Interviewer: The target is a bacterial peptidoglycan binding-like domain-containing protein.

Target sequence: MKEDGLAGEVTRAKLNNAYNTRSSAKVNNSWVARLQAACNAQGFSNQTVDGIAGKNTLAGCPTCRIGARGDITKLIQERLNNLGYDCGSVDGIFGGKTETAVKACQEAHELQADGVVGQNTWRVLLGL

Starting minibinder: SELSPEEQKLFKQAEKIEAEYYDAMAAAADSGDEAAIEAVTKAMFKRVKAVLKDSKAARKEFVRYMGGPGKEYLQ

Modelled complex:
């Protein structure tokens, strides 16, 4: 039962922007900026932190899988929860709940559901 | 592309080592015990580093493949 009509604040903001541009389901600029900064800080990229996901942001995203931990894992968990794929708590530890949420996201987007956040899965998370 | 056929063979060996640690890593991650996660990570990377010691390109690619931990172990 998804009684999420027009009642929620996030849902209402999404509907106000529903003509295919900056919906709330699209990637949040501050989330992207945090990801860009984390990828720079961990040496995976040296990109402008502007909150705009593009090819440089995608190329700078490392593969993440069970056992990963840290800020990039937290950002993955936040994004999956926002997209409706329940990771449980945002603890920055890529465990079984995070893996299951990744598989659900992958299946919903017709990707191989391997539970590994690679380039194709990052494309989905980044809204690309 | 960047890896020679010999380096690709070594990389495949490193992937096999990582797969051997999958169950231990999954258990450590699910427990939330960061010391356990670190211990499994260190044990795995010690073996991977031995396989990849002579290829900077393969080590760099393996860090990218792992997606997080390992940069300080493979520099």
């Amino acid at each position: 039962m998804k009684e999420d009509g027009l009642a929620g604040e996030v849902t209402r903001a999404k509907l106000n922007n529903a003509y295919n541009t900056r919906s709330s389901a699209k990637v949040n600029n501050s989330w992207v900026a945090r990801l860009q900064a984390a990828c720079n800080a961990q040496g995976f990229s040296n990109q402008t932190v502007d909150g705009i996901a593009g090819k440089n942001t995608l190329a700078g995203c490392p593969t993440c899988r069970i056992g990963a931990r840290g800020d990039i894992t937290k950002l993955i968990q936040e994004r999956l929860n926002n997209l409706g794929y329940d990771c449980g708590s945002v603890d920055g530890i890529f465990g079984g709940k995070t893996e299951t949420a990744v598989k659900a996201c992958q299946e919903a987007h017709e990707l191989q559901a391997d539970g590994v956040v690679g380039q194709n899965t990052w494309r989905v998370l980044l809204g690309l | 592309s960047e890896l020679s056929p010999e380096e690709q063979k070594l990389f495949k060996q490193a992937e096999k080592i990582e797969a051997e640690y999958y169950d231990a890593m999954a258990a450590a991650a699910d427990s939330g015990d960061e010391a356990a996660i670190e211990a499994v990570t260190k044990a795995m990377f010690k073996r991977v580093k031995a396989v990849l010691k002579d290829s900077k390109a393969a080590r760099k690619e393996f860090v990218r493949y792992m997606g997080g931990p390992g940069k300080e172990y493979l520099q």

Designer: All structures and binding effects here are predicted rather than measured.

Interviewer: What does mutating the binder's methionine 25 to tryptophan do?

Designer: The predicted effect is negative. Neither the start nor this candidate, with its bulkier side chain in helix 1, docks convincingly, so contacts cannot explain the difference. The start remains the best design so far.

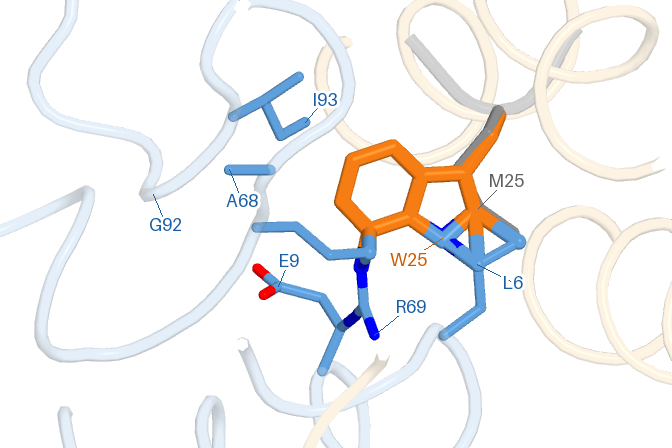
Methionine 25 (gray, old binder overlaid on the new pose) to tryptophan (orange), with target residues including Ala68, Arg69 and Ile93 in blue. Here and below, any dashes link polar atoms that lie close in one sampled model; some don't hold up in repeat predictions, and the text doesn't count them.

Interviewer: And tyrosine 22 to isoleucine, in the same helix?

Designer: It scores below the start. The placement is still uncertain, leaving no reliable contacts to interpret, and the mutation is dropped.

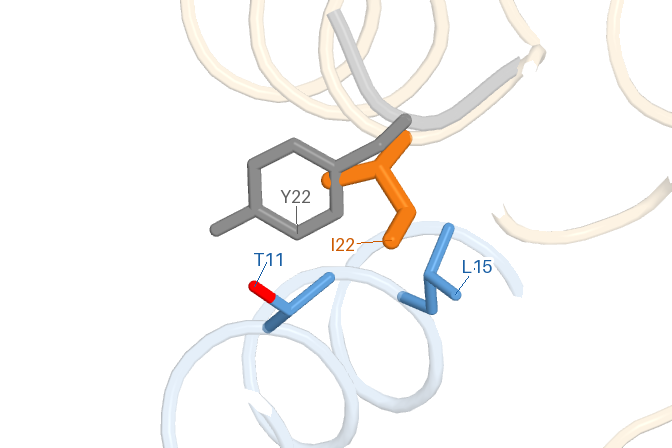
Tyrosine 22 to isoleucine, old binder overlaid on the new pose, with target Thr11 and Leu15.

Interviewer: Suppose we combine tyrosine 22 to lysine, alanine 26 to arginine and aspartate 54 to asparagine?

Designer: Predicted affinity increases, and a credible pose appears. Arg26 lies against the target's Ile66 and forms a salt bridge with its Glu99, while Lys22 grazes Ile66. Asn54, in a loop, makes no lasting contact. Long, positive side chains plausibly suit a greasy patch beside an acid, though no mutation can be credited alone. All three carry forward.

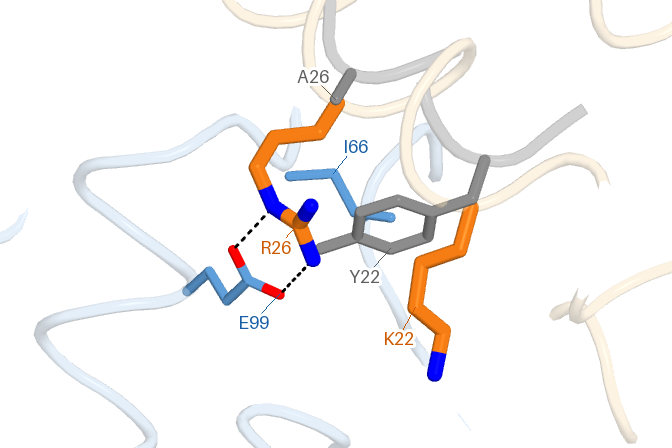
Tyrosine 22 to lysine and alanine 26 to arginine, with target Ile66 and Glu99.

Interviewer: What about arginine 26 to histidine?

Designer: Predicted affinity is essentially unchanged. Histidine still rests on the target's Ile66 and replaces the salt bridge to Glu99 with a hydrogen bond, suggesting that either polar link serves. Arg26 stays.

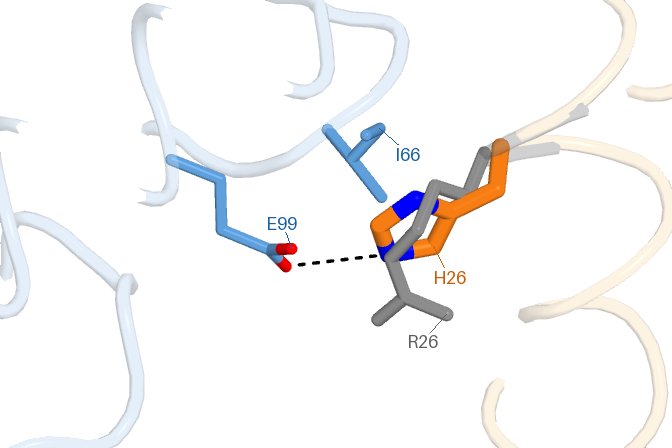
Arginine 26 to histidine, with target Ile66 and Glu99.

Interviewer: In helix 2, how does isoleucine 37 to glutamine fare?

Designer: It scores far above the best design so far and is kept. Isoleucine leaned on the target's Arg69, whereas glutamine meets its Ile93. Elsewhere, binder Arg26 reaches target Gly96, and binder Arg64 and Tyr73 gain hydrogen bonds to the target's Cys61 backbone and Arg69, respectively. The benefit may come from this broader settling rather than from the amide itself.

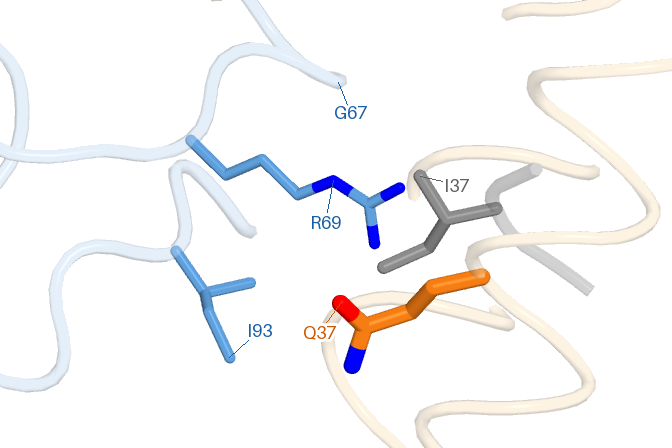
Isoleucine 37 to glutamine, with target Gly67, Arg69 and Ile93.

Interviewer: And glutamate 18 to tyrosine, in helix 1?

Designer: The predicted effect is positive. Glutamate only brushed the target's Arg65. Tyrosine covers Arg65 and Ile66 and hydrogen-bonds to the Ile66 backbone, probably because it offers both a broad ring and a hydroxyl. The binder's Lys22, Met66 and Pro69 also gain packing against this target loop. Tyr18 is retained.

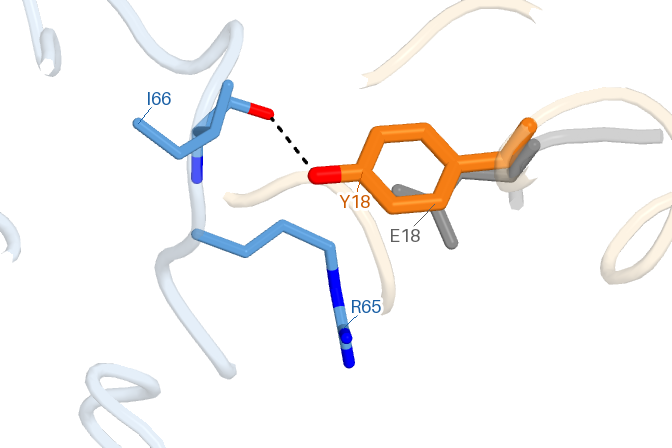
Glutamate 18 to tyrosine, with target Arg65 and Ile66.

Interviewer: What comes of tyrosine 18 to asparagine, arginine 26 to lysine and lysine 49 to arginine?

Designer: Predicted affinity decreases sharply, so none is kept. Asn18 hardly reaches the target's Arg65 and loses Ile66, and binder Tyr73 loses its bond to target Arg69. Lys26 preserves arginine's contacts, while position 49 stays off the interface. Losing the ring is the likeliest cause, though it is not isolated.

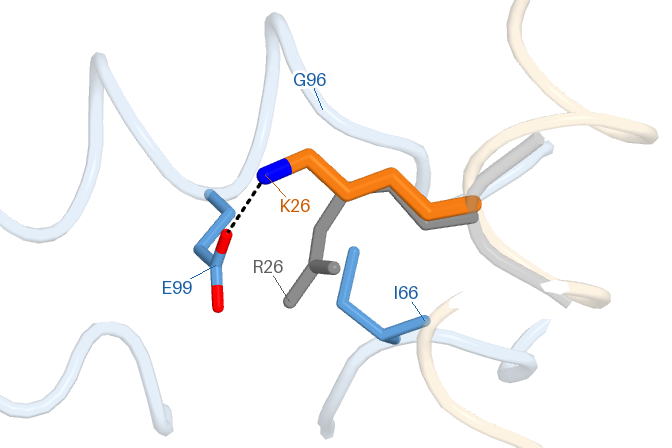
Arginine 26 to lysine, with target Ile66, Gly96 and Glu99.

Interviewer: How about tyrosine 18 to glutamate, alanine 57 to lysine and proline 69 to valine?

Designer: This candidate scores far below the best design so far and is discarded. Position 18 again merely skims the target's Arg65. Val69, in the binder's loop, keeps target Ala68 but lets go of Arg69, and Lys57 has no stable partner. Binder Val63 and Arg64 also lose contacts with target Phe44, so the blame may be shared.

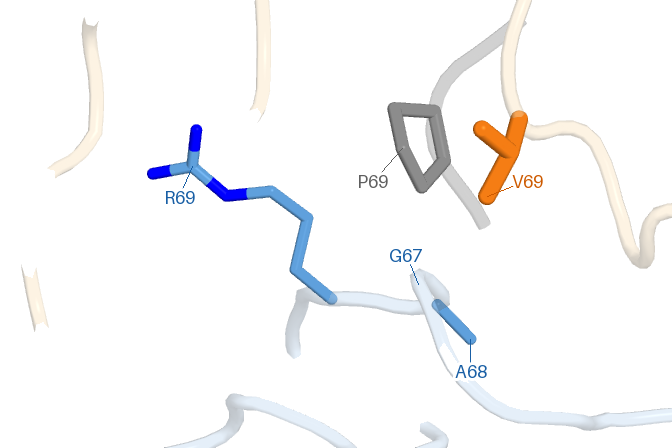
Proline 69 to valine, with target Gly67, Ala68 and Arg69.

Interviewer: And proline 69 to aspartate alone?

Designer: The predicted effect is neutral. Aspartate forms a salt bridge with the target's Arg69, but packing on its Ala68 disappears, as does binder Tyr73's hydrogen bond. These may cancel out. Proline stays.

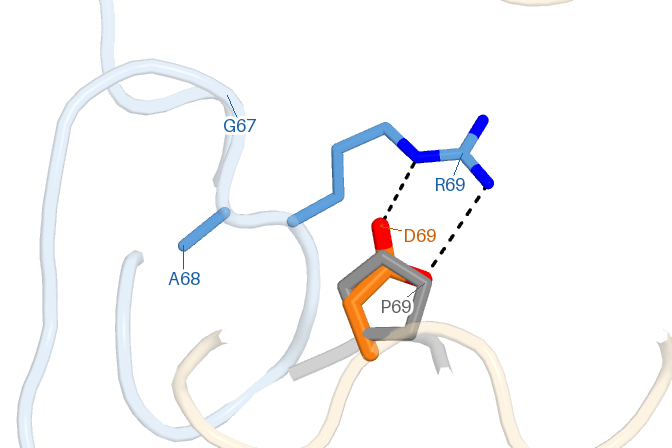
Proline 69 to aspartate, with target Gly67, Ala68 and Arg69.

Interviewer: What happens with alanine 29 to isoleucine, tyrosine 65 to leucine and glycine 67 to histidine?

Designer: Predicted affinity decreases, despite new contacts. Ile29 sits more fully on the target's Ile93 and Gly95, and His67 reaches its Gln42, Phe44 and Arg69, among others. But the backbone bonds from binder 65 to target Arg65 and from binder 67 to target Thr63 vanish, along with binder Arg64's bond to Phe44. Those may matter more than added bulk. The set is dropped.

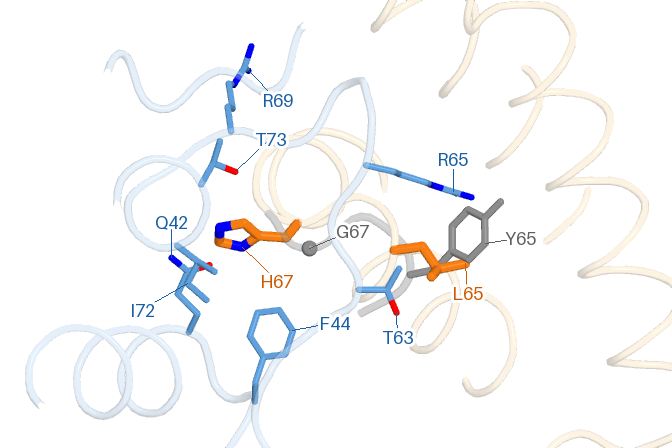
Glycine 67 to histidine and tyrosine 65 to leucine, with target Gln42, Phe44, Thr63, Arg65 and Arg69.

Interviewer: And lysine 22 to leucine, arginine 64 to glutamine and glycine 68 to alanine?

Designer: The predicted effect is strongly negative. The binder shifts, and none of these positions holds onto the target. Lys22 had paired with target Glu99 and packed on Ile66, while Arg64, in helix 3, had bonded to the backbone of target Phe44, Ala59, Cys61 and Thr63. Gly68 made only glancing contact. The causes cannot be separated, and nothing carries forward.

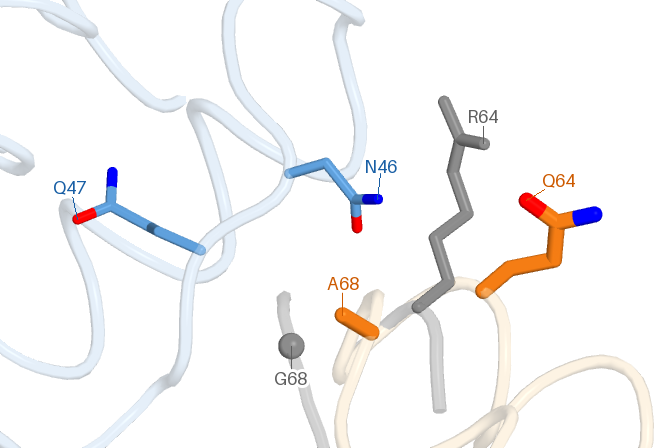
Arginine 64 to glutamine and glycine 68 to alanine, old binder overlaid on the new pose, with target Asn46 and Gln47.

Interviewer: What does arginine 64 to leucine do by itself?

Designer: Predicted affinity decreases steeply. Leucine still touches the target's Phe44, but loses Pro62 and all of arginine's hydrogen bonds. Arginine's tip can donate to several backbone carbonyls at once, which a hydrocarbon cannot do. Arg64 remains.

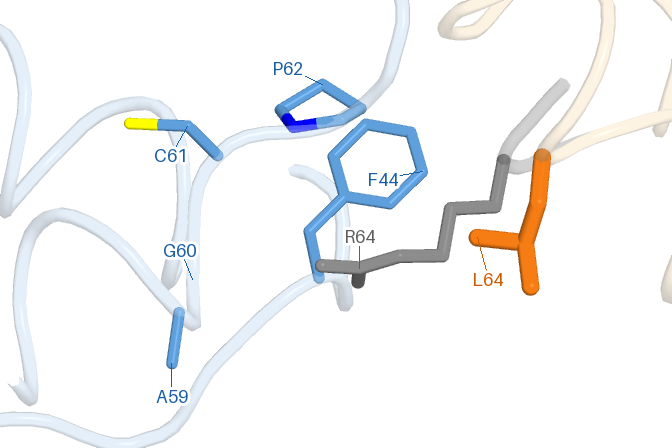
Arginine 64 to leucine, with target Phe44, Ala59, Cys61 and Pro62.

Interviewer: Take tyrosine 18 to glutamate, glutamine 37 to alanine and methionine 66 to leucine. What follows?

Designer: The candidate scores far below the best design so far and is set aside. It no longer has a dependable pose. Tyr18 had held the target's Arg65 and Ile66, Gln37 its Ile93, and Met66 its Arg65 and Gly67. Altering these supports together may be too disruptive, but their shares are unknown.

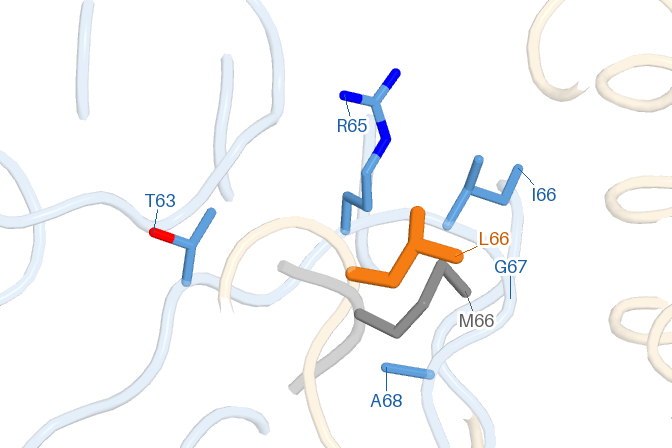
Methionine 66 to leucine, with target Thr63, Arg65, Ile66 and Gly67.

Interviewer: And arginine 64 to threonine?

Designer: The predicted effect is heavily negative, so arginine stays. Threonine preserves packing on the target's Phe44 and Pro62 and the backbone bond with Thr63, yet loses the bonds to Phe44, Ala59 and Cys61. That points to arginine's long reach and hydrogen-bonding tip as the important features.

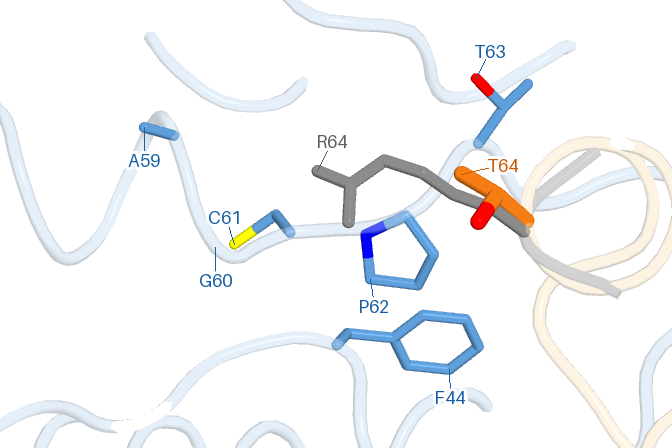
Arginine 64 to threonine, with target Phe44, Ala59, Cys61, Pro62 and Thr63.

Interviewer: What about glutamate 61 to glutamine, also in helix 3?

Designer: It scores level with the best design so far and is not adopted. Neither residue engages the target, which probably explains why the charge matters little.

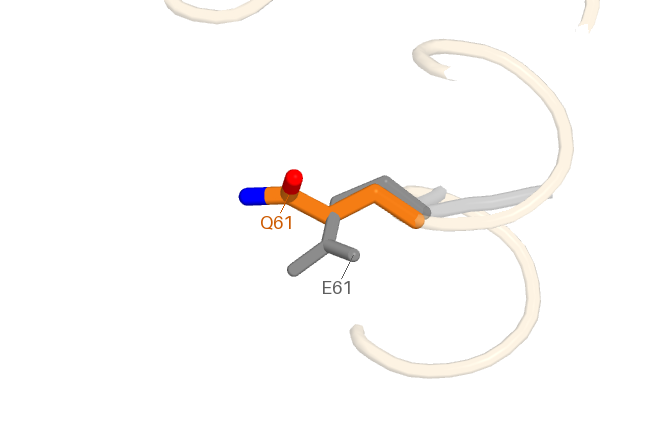
Glutamate 61 to glutamine, with no target residue close enough to draw.

Interviewer: And alanine 29 to leucine?

Designer: Predicted affinity holds about steady. Leucine turns light contact into packing on the target's Ile93 and Gly95, and binder Met25 picks up target Ile66. However, binder Glu38 loses its salt bridge to target Arg69, perhaps offsetting this. Alanine stays.

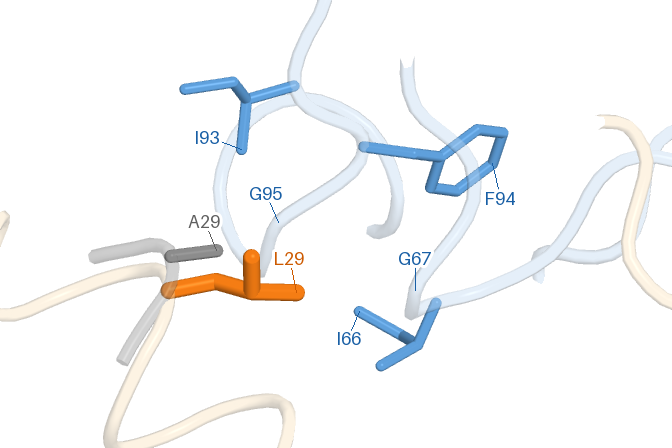
Alanine 29 to leucine, with target Ile66, Ile93, Phe94 and Gly95.

Interviewer: How do glutamine 37 to isoleucine, threonine 41 to glutamate and proline 69 to alanine fare?

Designer: Predicted affinity increases, and all three are kept. Ile37 now spans the target's Arg69 and Ile93. Binder Glu41 forms a salt bridge with Arg69 where threonine had no partner, and binder Glu34 joins in, while Glu38 and Tyr73 let go. Ala69 touches the target more lightly than proline. Acids gathered around Arg69 may explain the gain, though no mutation is isolated. Isoleucine's return suggests that the preference at 37 depends on its surroundings.

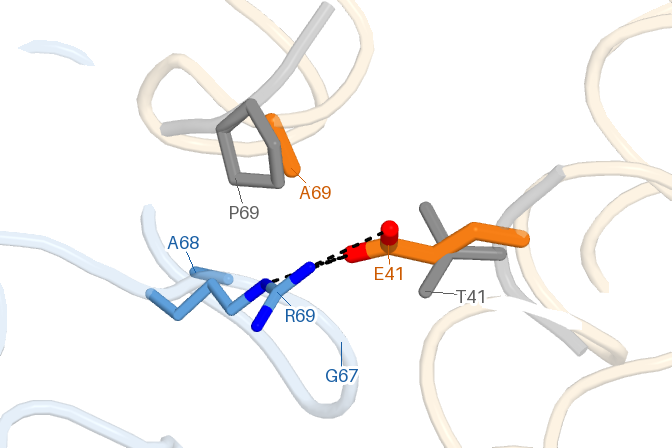
Proline 69 to alanine and threonine 41 to glutamate, with target Gly67, Ala68 and Arg69.

Interviewer: Which design is best overall?

Designer: That candidate. It scores far above the start and has a confidently predicted interface.

Final minibinder: SELSPEEQKLFKQAEKIYAEYKDAMRAAADSGDEAAIEAVEKAMFKRVKAVLKNSKAARKEFVRYMGGAGKEYLQ

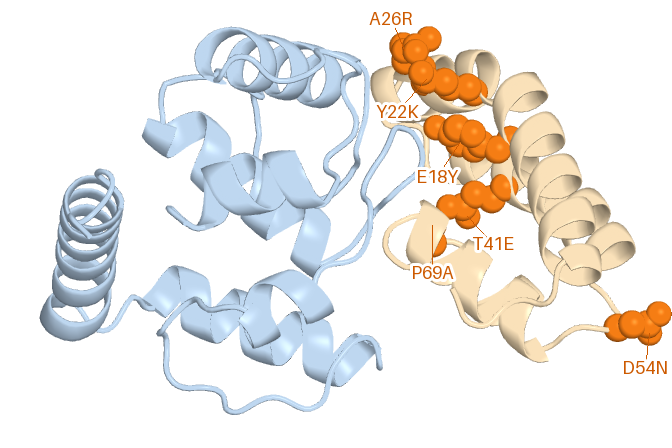
The final complex, with the target pale blue, the binder pale orange and side chains differing from the start as orange spheres.

Interviewer: What does this target want from a binder?

Designer: The predictions most clearly favor arginine at binder position 64, bonding to the backbone of target Phe44, Ala59 and Cys61, and tyrosine at 18, engaging target Arg65 and the Ile66 backbone.

They also favor side chains at 22 and 26 that combine packing on target Ile66 with a polar link to Glu99. Lysine and arginine do this, and histidine serves at 26. Around target Arg69, the best design places glutamates at 34 and 41, with isoleucine at 37 also reaching Ile93. Binder Tyr65, Met66 and Gly67 fit closely along the target loop from Thr63 to Gly67.

Avoid shorter or purely hydrophobic residues at 64, and be wary of losing the ring at 18 or crowding 67, although the evidence against crowding comes only from combined mutations. More bulk at 29 or an acid at 69 brings no predicted gain alone: a new contact can come at the expense of an existing one.